The target is an SbtR-like C-terminal domain from a transcriptional regulator of Actinomycetes, and the binder is an antibody Fv.

Target sequence: MVESGIDAVAEAGPALGGSLPPGEALDRWIQRFAELLGTKRGLASALHSGDPAFAGLPDYFTSRLGPALEALLDAARADGAVRGDVDAEEVLHAITVLCRPVPGRGPEYNRRVVGVFVDGLRTRR

Starting Fv: VH: DVQLQESGPSLVKPSQTLSLTCSVTGDSITNERWSWIRKFPGNRLEYMGYVSSGGRTYYNPSLKSRISITRDTSKNQYYLDLNSVTTEDTATYYCANMFRGYWGQGTLVTVSA VL: DIVLTQSPATLSVTPGNSVSLSCRASQSVFNYLHWYQQKSHESPRLLIKYAKKLESGIPSRFSGSGSGTDFTLSINSVETEDFGMYFCQQSLQKPLTFGGGTKLEIK

In silico complex, binder last:
Amino acid sequence: MVESGIDAVAEAGPALGGSLPPGEALDRWIQRFAELLGTKRGLASALHSGDPAFAGLPDYFTSRLGPALEALLDAARADGAVRGDVDAEEVLHAITVLCRPVPGRGPEYNRRVVGVFVDGLRTRR
Amino acid sequence: DVQLQESGPSLVKPSQTLSLTCSVTGDSITNERWSWIRKFPGNRLEYMGYVSSGGRTYYNPSLKSRISITRDTSKNQYYLDLNSVTTEDTATYYCANMFRGYWGQGTLVTVSA
Amino acid sequence: DIVLTQSPATLSVTPGNSVSLSCRASQSVFNYLHWYQQKSHESPRLLIKYAKKLESGIPSRFSGSGSGTDFTLSINSVETEDFGMYFCQQSLQKPLTFGGGTKLEIK
């Protein structure tokens, strides 16, 4: 179940990249990624645990979503839409941290903070 | 304007290490991903690997553990080391930024006894 | 590794005529396909990125088409400076791979 959600987000990357300007494709993809993390409320925390029950999940997560994000980020960078000094691994990590549930806050809080981060990627380099 | 320039020996003996330098001007190497590509006799191009803006590396599995890419941010240079070369490593070597389409002029390295 | 197969290997053309060069991928690369030109004693020059996007400074007689596995580089009214090697390159999957090239030569 969780792996099928990860696969769906990973597969959406190239489709968005083929149909939208690169900066928009990246933005839309990150929104879907944040939505996955919001729907699976424990997923972000499980990715950072050492719990044997989740062994293999971080590698699966990274192996599926890393390449999708990298391709979108590379295209956006080549188009001049985002800064060149941030790696896909850094963005992936940042989004998962920002999407951890905050007591007393709903997923809209996390989406807003992710939005601020994504705006920071859109700089003049 | 960003410019890339390869430098290093043009002749290397088999079993030695091939070492090349790419000097970058017009931008900081910490802002982008920087690659090495080689072109064999017969016009076959091979992507060798990169160093990222954060200093992480990727190497083509075809080069096994023979390749190392490093950088010196104070000199704005990045480097290729290819160990245990054979005559099959004879090629023109390019440094490049694949995203921006910036390429060095290329340097021919001949591996010969 | 994703294999890119270019055809024909050599294409002879009279200046003023138009040509099309083919690149076929062993699996879908979506639009993550780029075209380079390389003339003798020069470094590769990026012409088209992401299947169809003409790079700044490249003449409008160059155009790209296709998606998925089948891609075409078209040159309208070939000029004498266009003769040389043409390579396709995919960026979807590491390692990045290049096609074997098409040599465009004068007929």

The site combines a small helical patch from Pro14 to Gly18, a helix face from Glu70 to Asp79, and an acidic stretch from Gly84 to Glu90 that passes from loop into helix. Binder residues carry the prefix H: (heavy chain) or L: (light chain), target residues carry none, and numbering is sequential along each chain. All structures and binding effects described here come from computation, not experiment. Each variant is built on and compared with the reference, the best design so far.

The first variant, H:S52T+H:R56G+H:F99Y, alters CDR-H2, where H:Ser52 hydrogen-bonds to Asp87 and H:Arg56 pairs with Glu89, and CDR-H3, where H:Phe99 rests against Asp74 and Arg77. There is reason to expect that it makes binding much weaker. No reliable complex emerges. Glycine cannot form the salt bridge, and the added methyl or hydroxyl may crowd the other positions, but these effects cannot be separated.

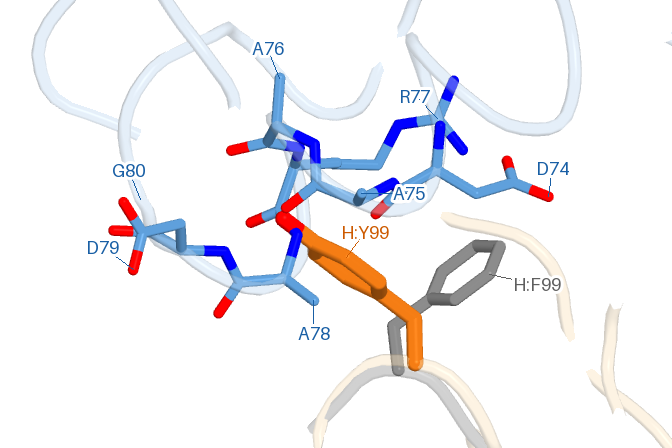
H:F99Y near Asp74, Arg77 and Ala78, with the variant overlaid on the earlier pose, the old side chain gray, the new one orange and the target blue. Here and below, any dashes link polar atoms that lie close in one sampled model; the text goes by what most predictions agree on, which may be fewer bonds.

H:S52L replaces only the serine that bonds to Asp87. Under this replacement, the predicted affinity falls sharply, and the Fv finds no dependable placement. Leucine probably removes a hydrogen-bond donor while forcing hydrocarbon against a carboxylate.

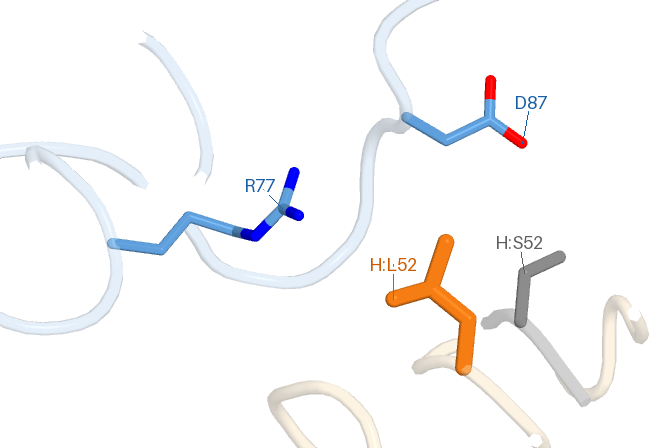
H:S52L beside Asp87 and Arg77.

H:T57I changes a CDR-H2 threonine with no lasting target contact. The modelled grip neither tightens nor loosens appreciably, and the reference stands. Isoleucine also stays clear of the target, which likely explains the tolerance.

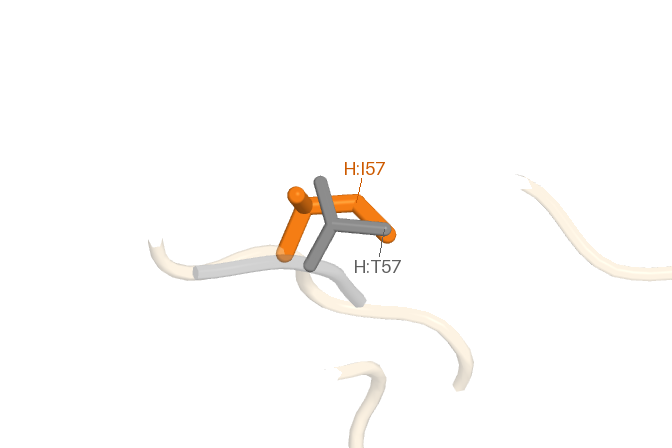
H:T57I, with no target residue near enough to be drawn.

In CDR-L1, L:N31H replaces an asparagine that bonds to the Gly17 backbone and lies against Gly18. Its introduction brings a steep decline in predicted binding, and the complex cannot be modelled with confidence. Glycines let a partner approach the backbone closely, and the larger imidazole may not fit where the amide does.

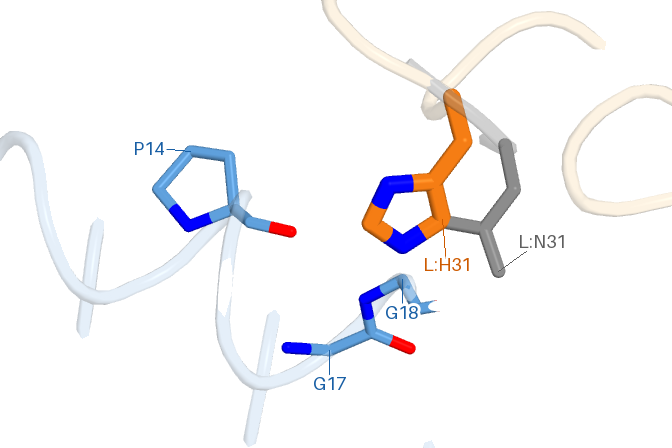
L:N31H beside Pro14, Gly17 and Gly18.

H:N31S concerns CDR-H1, where the asparagine shares a main-chain hydrogen bond with Asp85. Compared with the reference, it is predicted to roughly preserve affinity, and it is not retained. Serine only grazes Gly84 and Asp85, suggesting that the original contact contributes little.

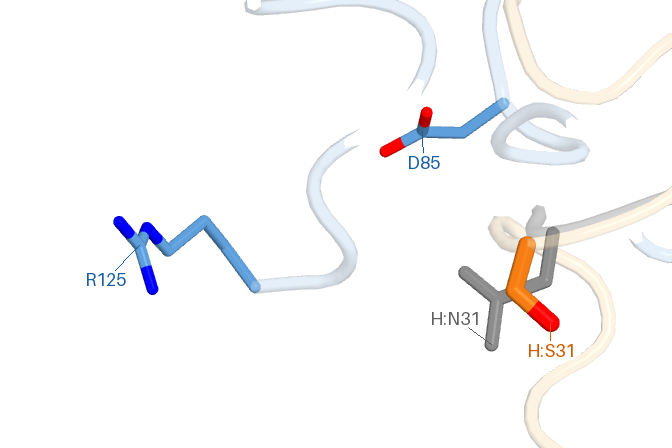
H:N31S near Asp85 and Arg125.

H:D27G+L:F30I+L:Y32L removes an aspartate without steady contact and the CDR-L1 rings that lie on Pro14 and Ala71, respectively. There is reason to expect far weaker binding. No trustworthy pose results. Branched side chains may cover this shallow patch less well than flat rings, although the glycine could also unsettle CDR-H1.

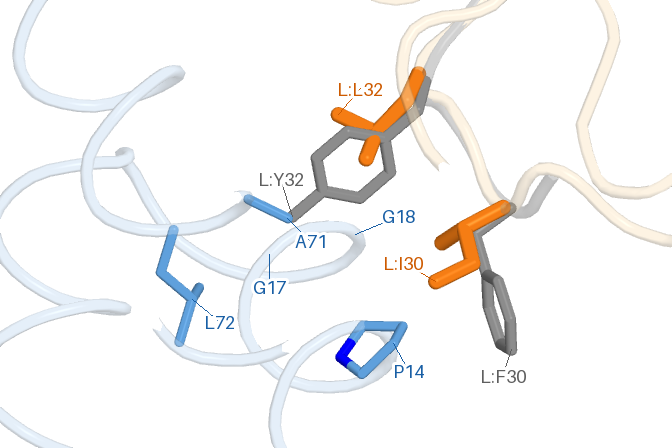
L:Y32L and L:F30I near Pro14, Gly17 and Ala71, with the variant overlaid on the earlier pose.

H:R33K exchanges a CDR-H1 arginine that forms salt bridges with Glu70 and Asp74 while lying near the like charge of Arg77. Under this replacement, the computed affinity moves upward, and the variant becomes the reference. Lysine keeps the salt bridges and the proximity to Arg77, and also presses against Glu70. Main-chain hydrogen bonds appear from H:Glu32 to Gly84 and from H:Ser53 to Asp87, so the slimmer cation may let the heavy chain settle closer.

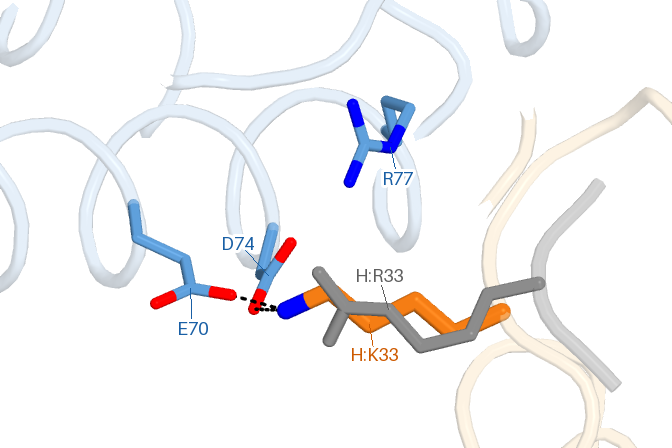
H:R33K among Glu70, Asp74 and Arg77.

H:E32N+H:M98Q+L:F30Y changes the glutamate whose backbone binds Gly84, a CDR-H3 methionine without steady contact, and the phenylalanine now covering Pro14 and Ala15. The predicted grip tightens, and all three replacements enter the reference. The new residues repeat the old pattern, so contacts do not explain the gain. Removing a negative charge near an acidic surface is a plausible but untested cause.

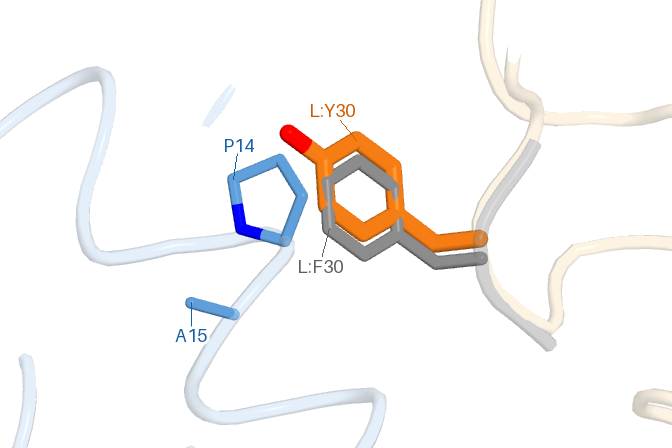
L:F30Y against Pro14 and Ala15.

L:Y32R+L:Y50N+L:K94R replaces the tyrosine on Pro14 and Ala71, the CDR-L2 tyrosine on Ala75, and the CDR-L3 lysine paired with Glu70. The combination produces a large decline in predicted binding. L:Arg94 keeps the salt bridge, but L:Arg32 shifts to Gly17 and L:Asn50 loses hold of the target. H:Lys33 gains packing against Asp74, while H:Phe99 leaves Ala78. Loss of aromatic cover over small nonpolar residues is the likeliest cause.

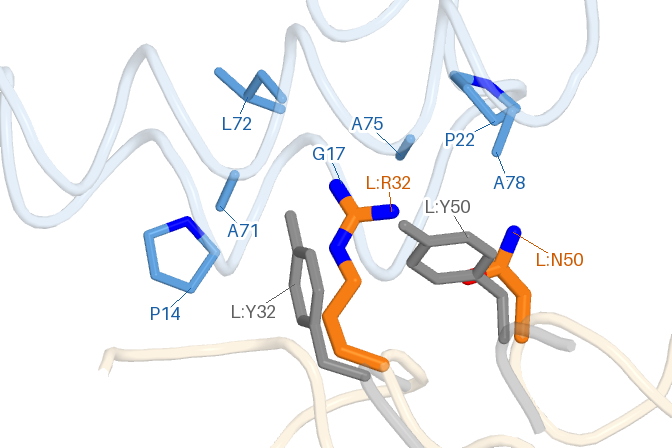
L:Y32R and L:Y50N near Pro14, Gly17, Ala71 and Ala75.

H:N32F+H:F99I+L:K53G alters the asparagine whose backbone binds Gly84, the phenylalanine now on Asp74 and Ala78, and the CDR-L2 lysine paired with Asp79. Compared with the reference, it is predicted to leave affinity about the same, and it is set aside. H:Phe32 keeps the backbone bond and leans on Arg77 and Gly84, whereas H:Ile99 only skims Ala78 and the Asp79 salt bridge disappears. The new packing may offset the losses, or the lost contacts may matter little.

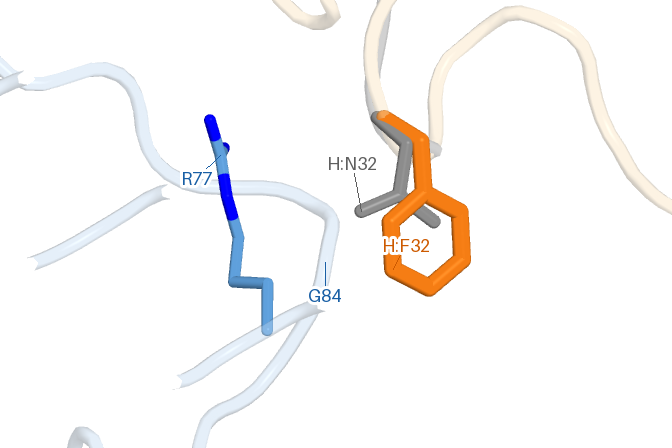
H:N32F beside Arg77 and Gly84.

H:R56Y+L:Y30F+L:Y50P replaces the arginine now bridging Asp87 and Glu89, and the tyrosines on Pro14 and Ala15 and on Ala75. There is reason to expect that binding becomes much weaker. H:Tyr56 meets Glu90 without a salt bridge, both light-chain positions disengage, and H:Phe99 leaves Asp74 and Ala78. Because L:Phe30 contacts the target in earlier references, the lost charge and the proline are stronger suspects.

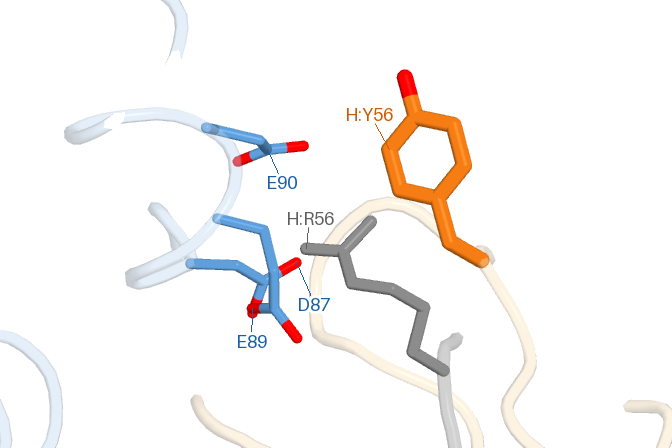
H:R56Y near Asp87, Glu89 and Glu90.

H:N31W+H:F99W+L:Y32I changes an asparagine that now only brushes Gly84 and Asp85, the ring on Asp74 and Ala78, and the ring on Pro14 and Ala71. Under these replacements, the predicted affinity moves downward. H:Trp31 spreads over Arg83, Gly84, Asp85 and Arg125, but H:Trp99 and L:Ile32 make only marginal contact, and L:Leu92 slips off Pro14. Added surface at the edge apparently fails to repay looser packing over the helices.

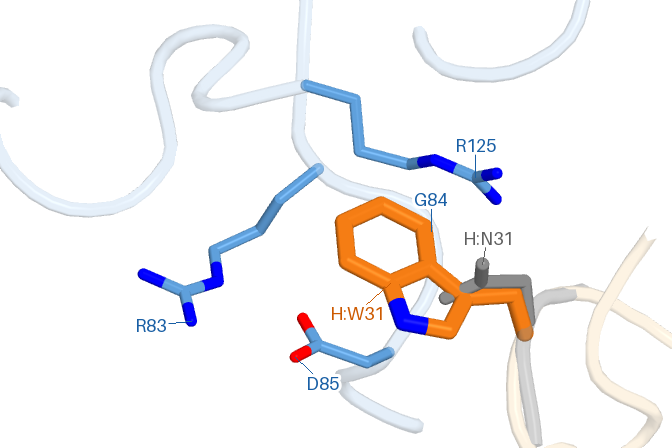
H:N31W among Arg83, Gly84, Asp85 and Arg125.

H:Y50N+H:G54A+L:Y30N replaces the CDR-H2 tyrosine that hydrogen-bonds to Glu70, the glycine whose backbone binds Asp87, and the tyrosine on Pro14 and Ala15. The modelled grip loosens greatly. H:Ala54 keeps the backbone bond, but H:Asn50 no longer reaches the target. L:Asn30 stays against Pro14 and bonds to its backbone, yet gives up Ala15, and L:Leu92 leaves Pro14. Shortening the tyrosines probably accounts for the decline.

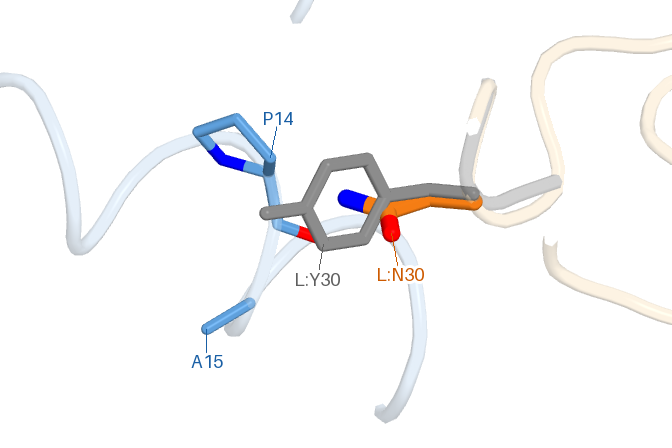
L:Y30N beside Pro14 and Ala15.

H:K33P+H:G54I+L:Y50W changes the lysine between Glu70 and Asp74, the same glycine at Asp87, and the tyrosine on Ala75. Introducing them gives a severe decline in predicted binding, with no credible arrangement of the complex. Proline removes a central charge and may distort CDR-H1, though the bulk of isoleucine or tryptophan could also contribute.

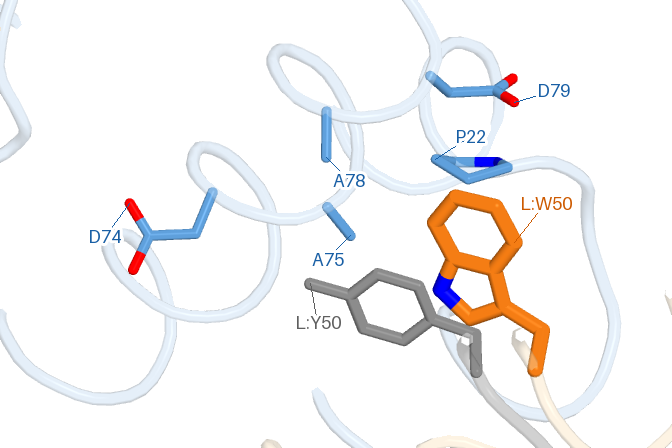
L:Y50W near Ala75, Ala78 and Asp79.

H:G54R alone places a side chain on the glycine that bonds to Asp87. Compared with the reference, it is predicted to keep affinity essentially unchanged, and the reference stays. Arginine lies along Asp87 and Glu90 and forms a salt bridge with the latter, but the backbone bonds from H:53 and H:54 to Asp87 are no longer seen. Gain and loss may cancel.

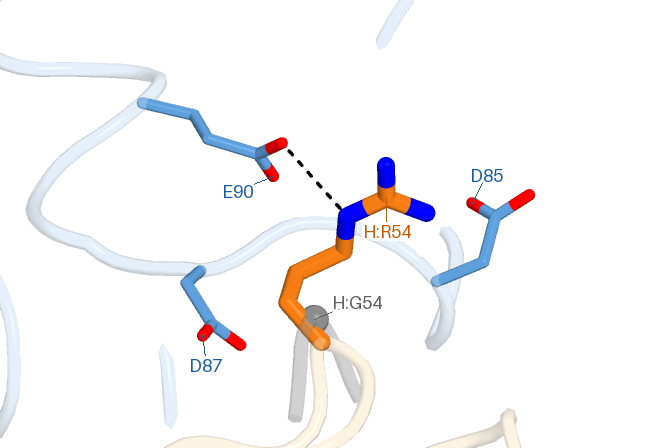
H:G54R near Asp85, Asp87 and Glu90.

H:S53A+H:G54R+L:L96Y combines that arginine with replacements of H:Ser53, which touches Asp85 and bonds to Asp87 through side chain and backbone, and of a CDR-L3 leucine without steady contact. There is reason to expect stronger binding, and this variant becomes the reference. H:Arg54 now pairs with Glu90 while the backbone bonds to Asp87 survive. H:Ala53 stays on Asp85 but lacks the hydroxyl bond, and L:Tyr96 lightly touches Glu70 and Asp74. H:Lys33 gains packing against Asp74 as H:Phe99 leaves Ala78. Since arginine alone brings no gain, its companions probably matter, perhaps by letting the salt bridge and backbone bonds coexist.

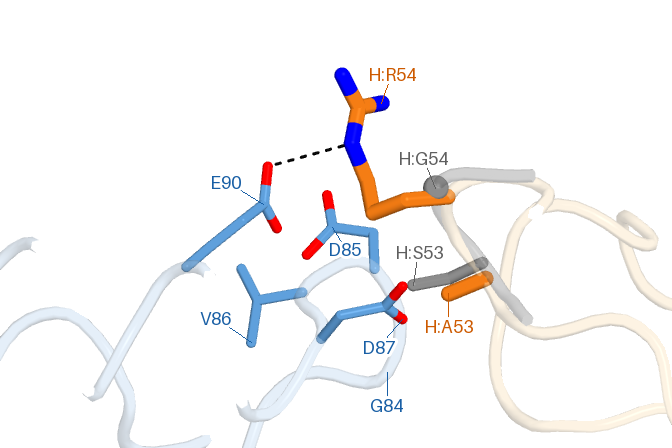
H:S53A and H:G54R beside Asp85, Asp87 and Glu90.

This variant is the best overall and carries H:E32N+H:R33K+H:S53A+H:G54R+H:M98Q+L:F30Y+L:L96Y. Its interface is modelled with confidence, and its predicted binding is far stronger than that of the starting Fv.

Final Fv: VH: DVQLQESGPSLVKPSQTLSLTCSVTGDSITNNKWSWIRKFPGNRLEYMGYVSARGRTYYNPSLKSRISITRDTSKNQYYLDLNSVTTEDTATYYCANQFRGYWGQGTLVTVSA VL: DIVLTQSPATLSVTPGNSVSLSCRASQSVYNYLHWYQQKSHESPRLLIKYAKKLESGIPSRFSGSGSGTDFTLSINSVETEDFGMYFCQQSLQKPYTFGGGTKLEIK

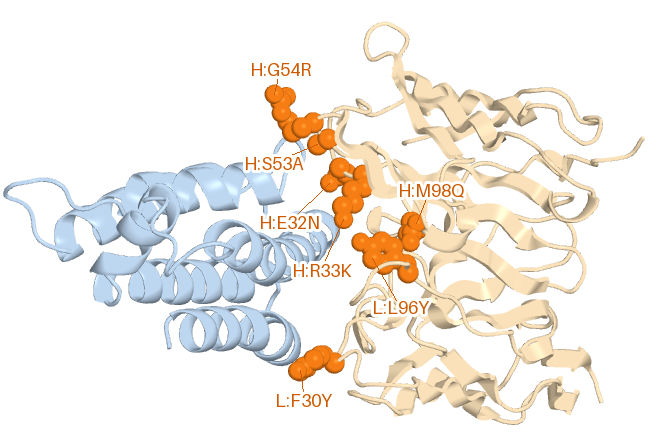
The whole final complex, with the target pale blue, the binder pale orange and the side chains that differ from the start as orange spheres.

The predictions favor a binder that meets this target's carboxylates with cations and hydrogen-bond donors. At Glu70 and Asp74, lysine is preferred to arginine at H:33, supported by H:Tyr50 and L:Lys94 on Glu70. Around Asp87, they favor a small donor at H:52 and intact backbone bonds from H:53 and H:54. H:Arg56 serves Glu89, and H:Arg54 serves Glu90, although the latter accompanies a gain only in combination.

The nonpolar surface appears to suit aromatic rings: L:Tyr30 on Pro14 and Ala15, L:Tyr32 on Pro14 and Ala71, and L:Tyr50 on Ala75. Evidence for these rings, and for H:Tyr50 and H:Arg56, comes from combined replacements and is correspondingly less certain. The compact amide of L:Asn31 suits the backbone at Gly17. By contrast, H:31 and H:57 tolerate the single replacements tried, and H:Phe99 and L:Lys53 can be given up in at least one combination.

The predictions argue against leucine at H:52, histidine at L:31, variants that strip the cations from H:33 or H:56, and those that trade the light-chain rings for nonaromatic side chains. They also favor preserving the existing close fit over adding peripheral contacts at its expense.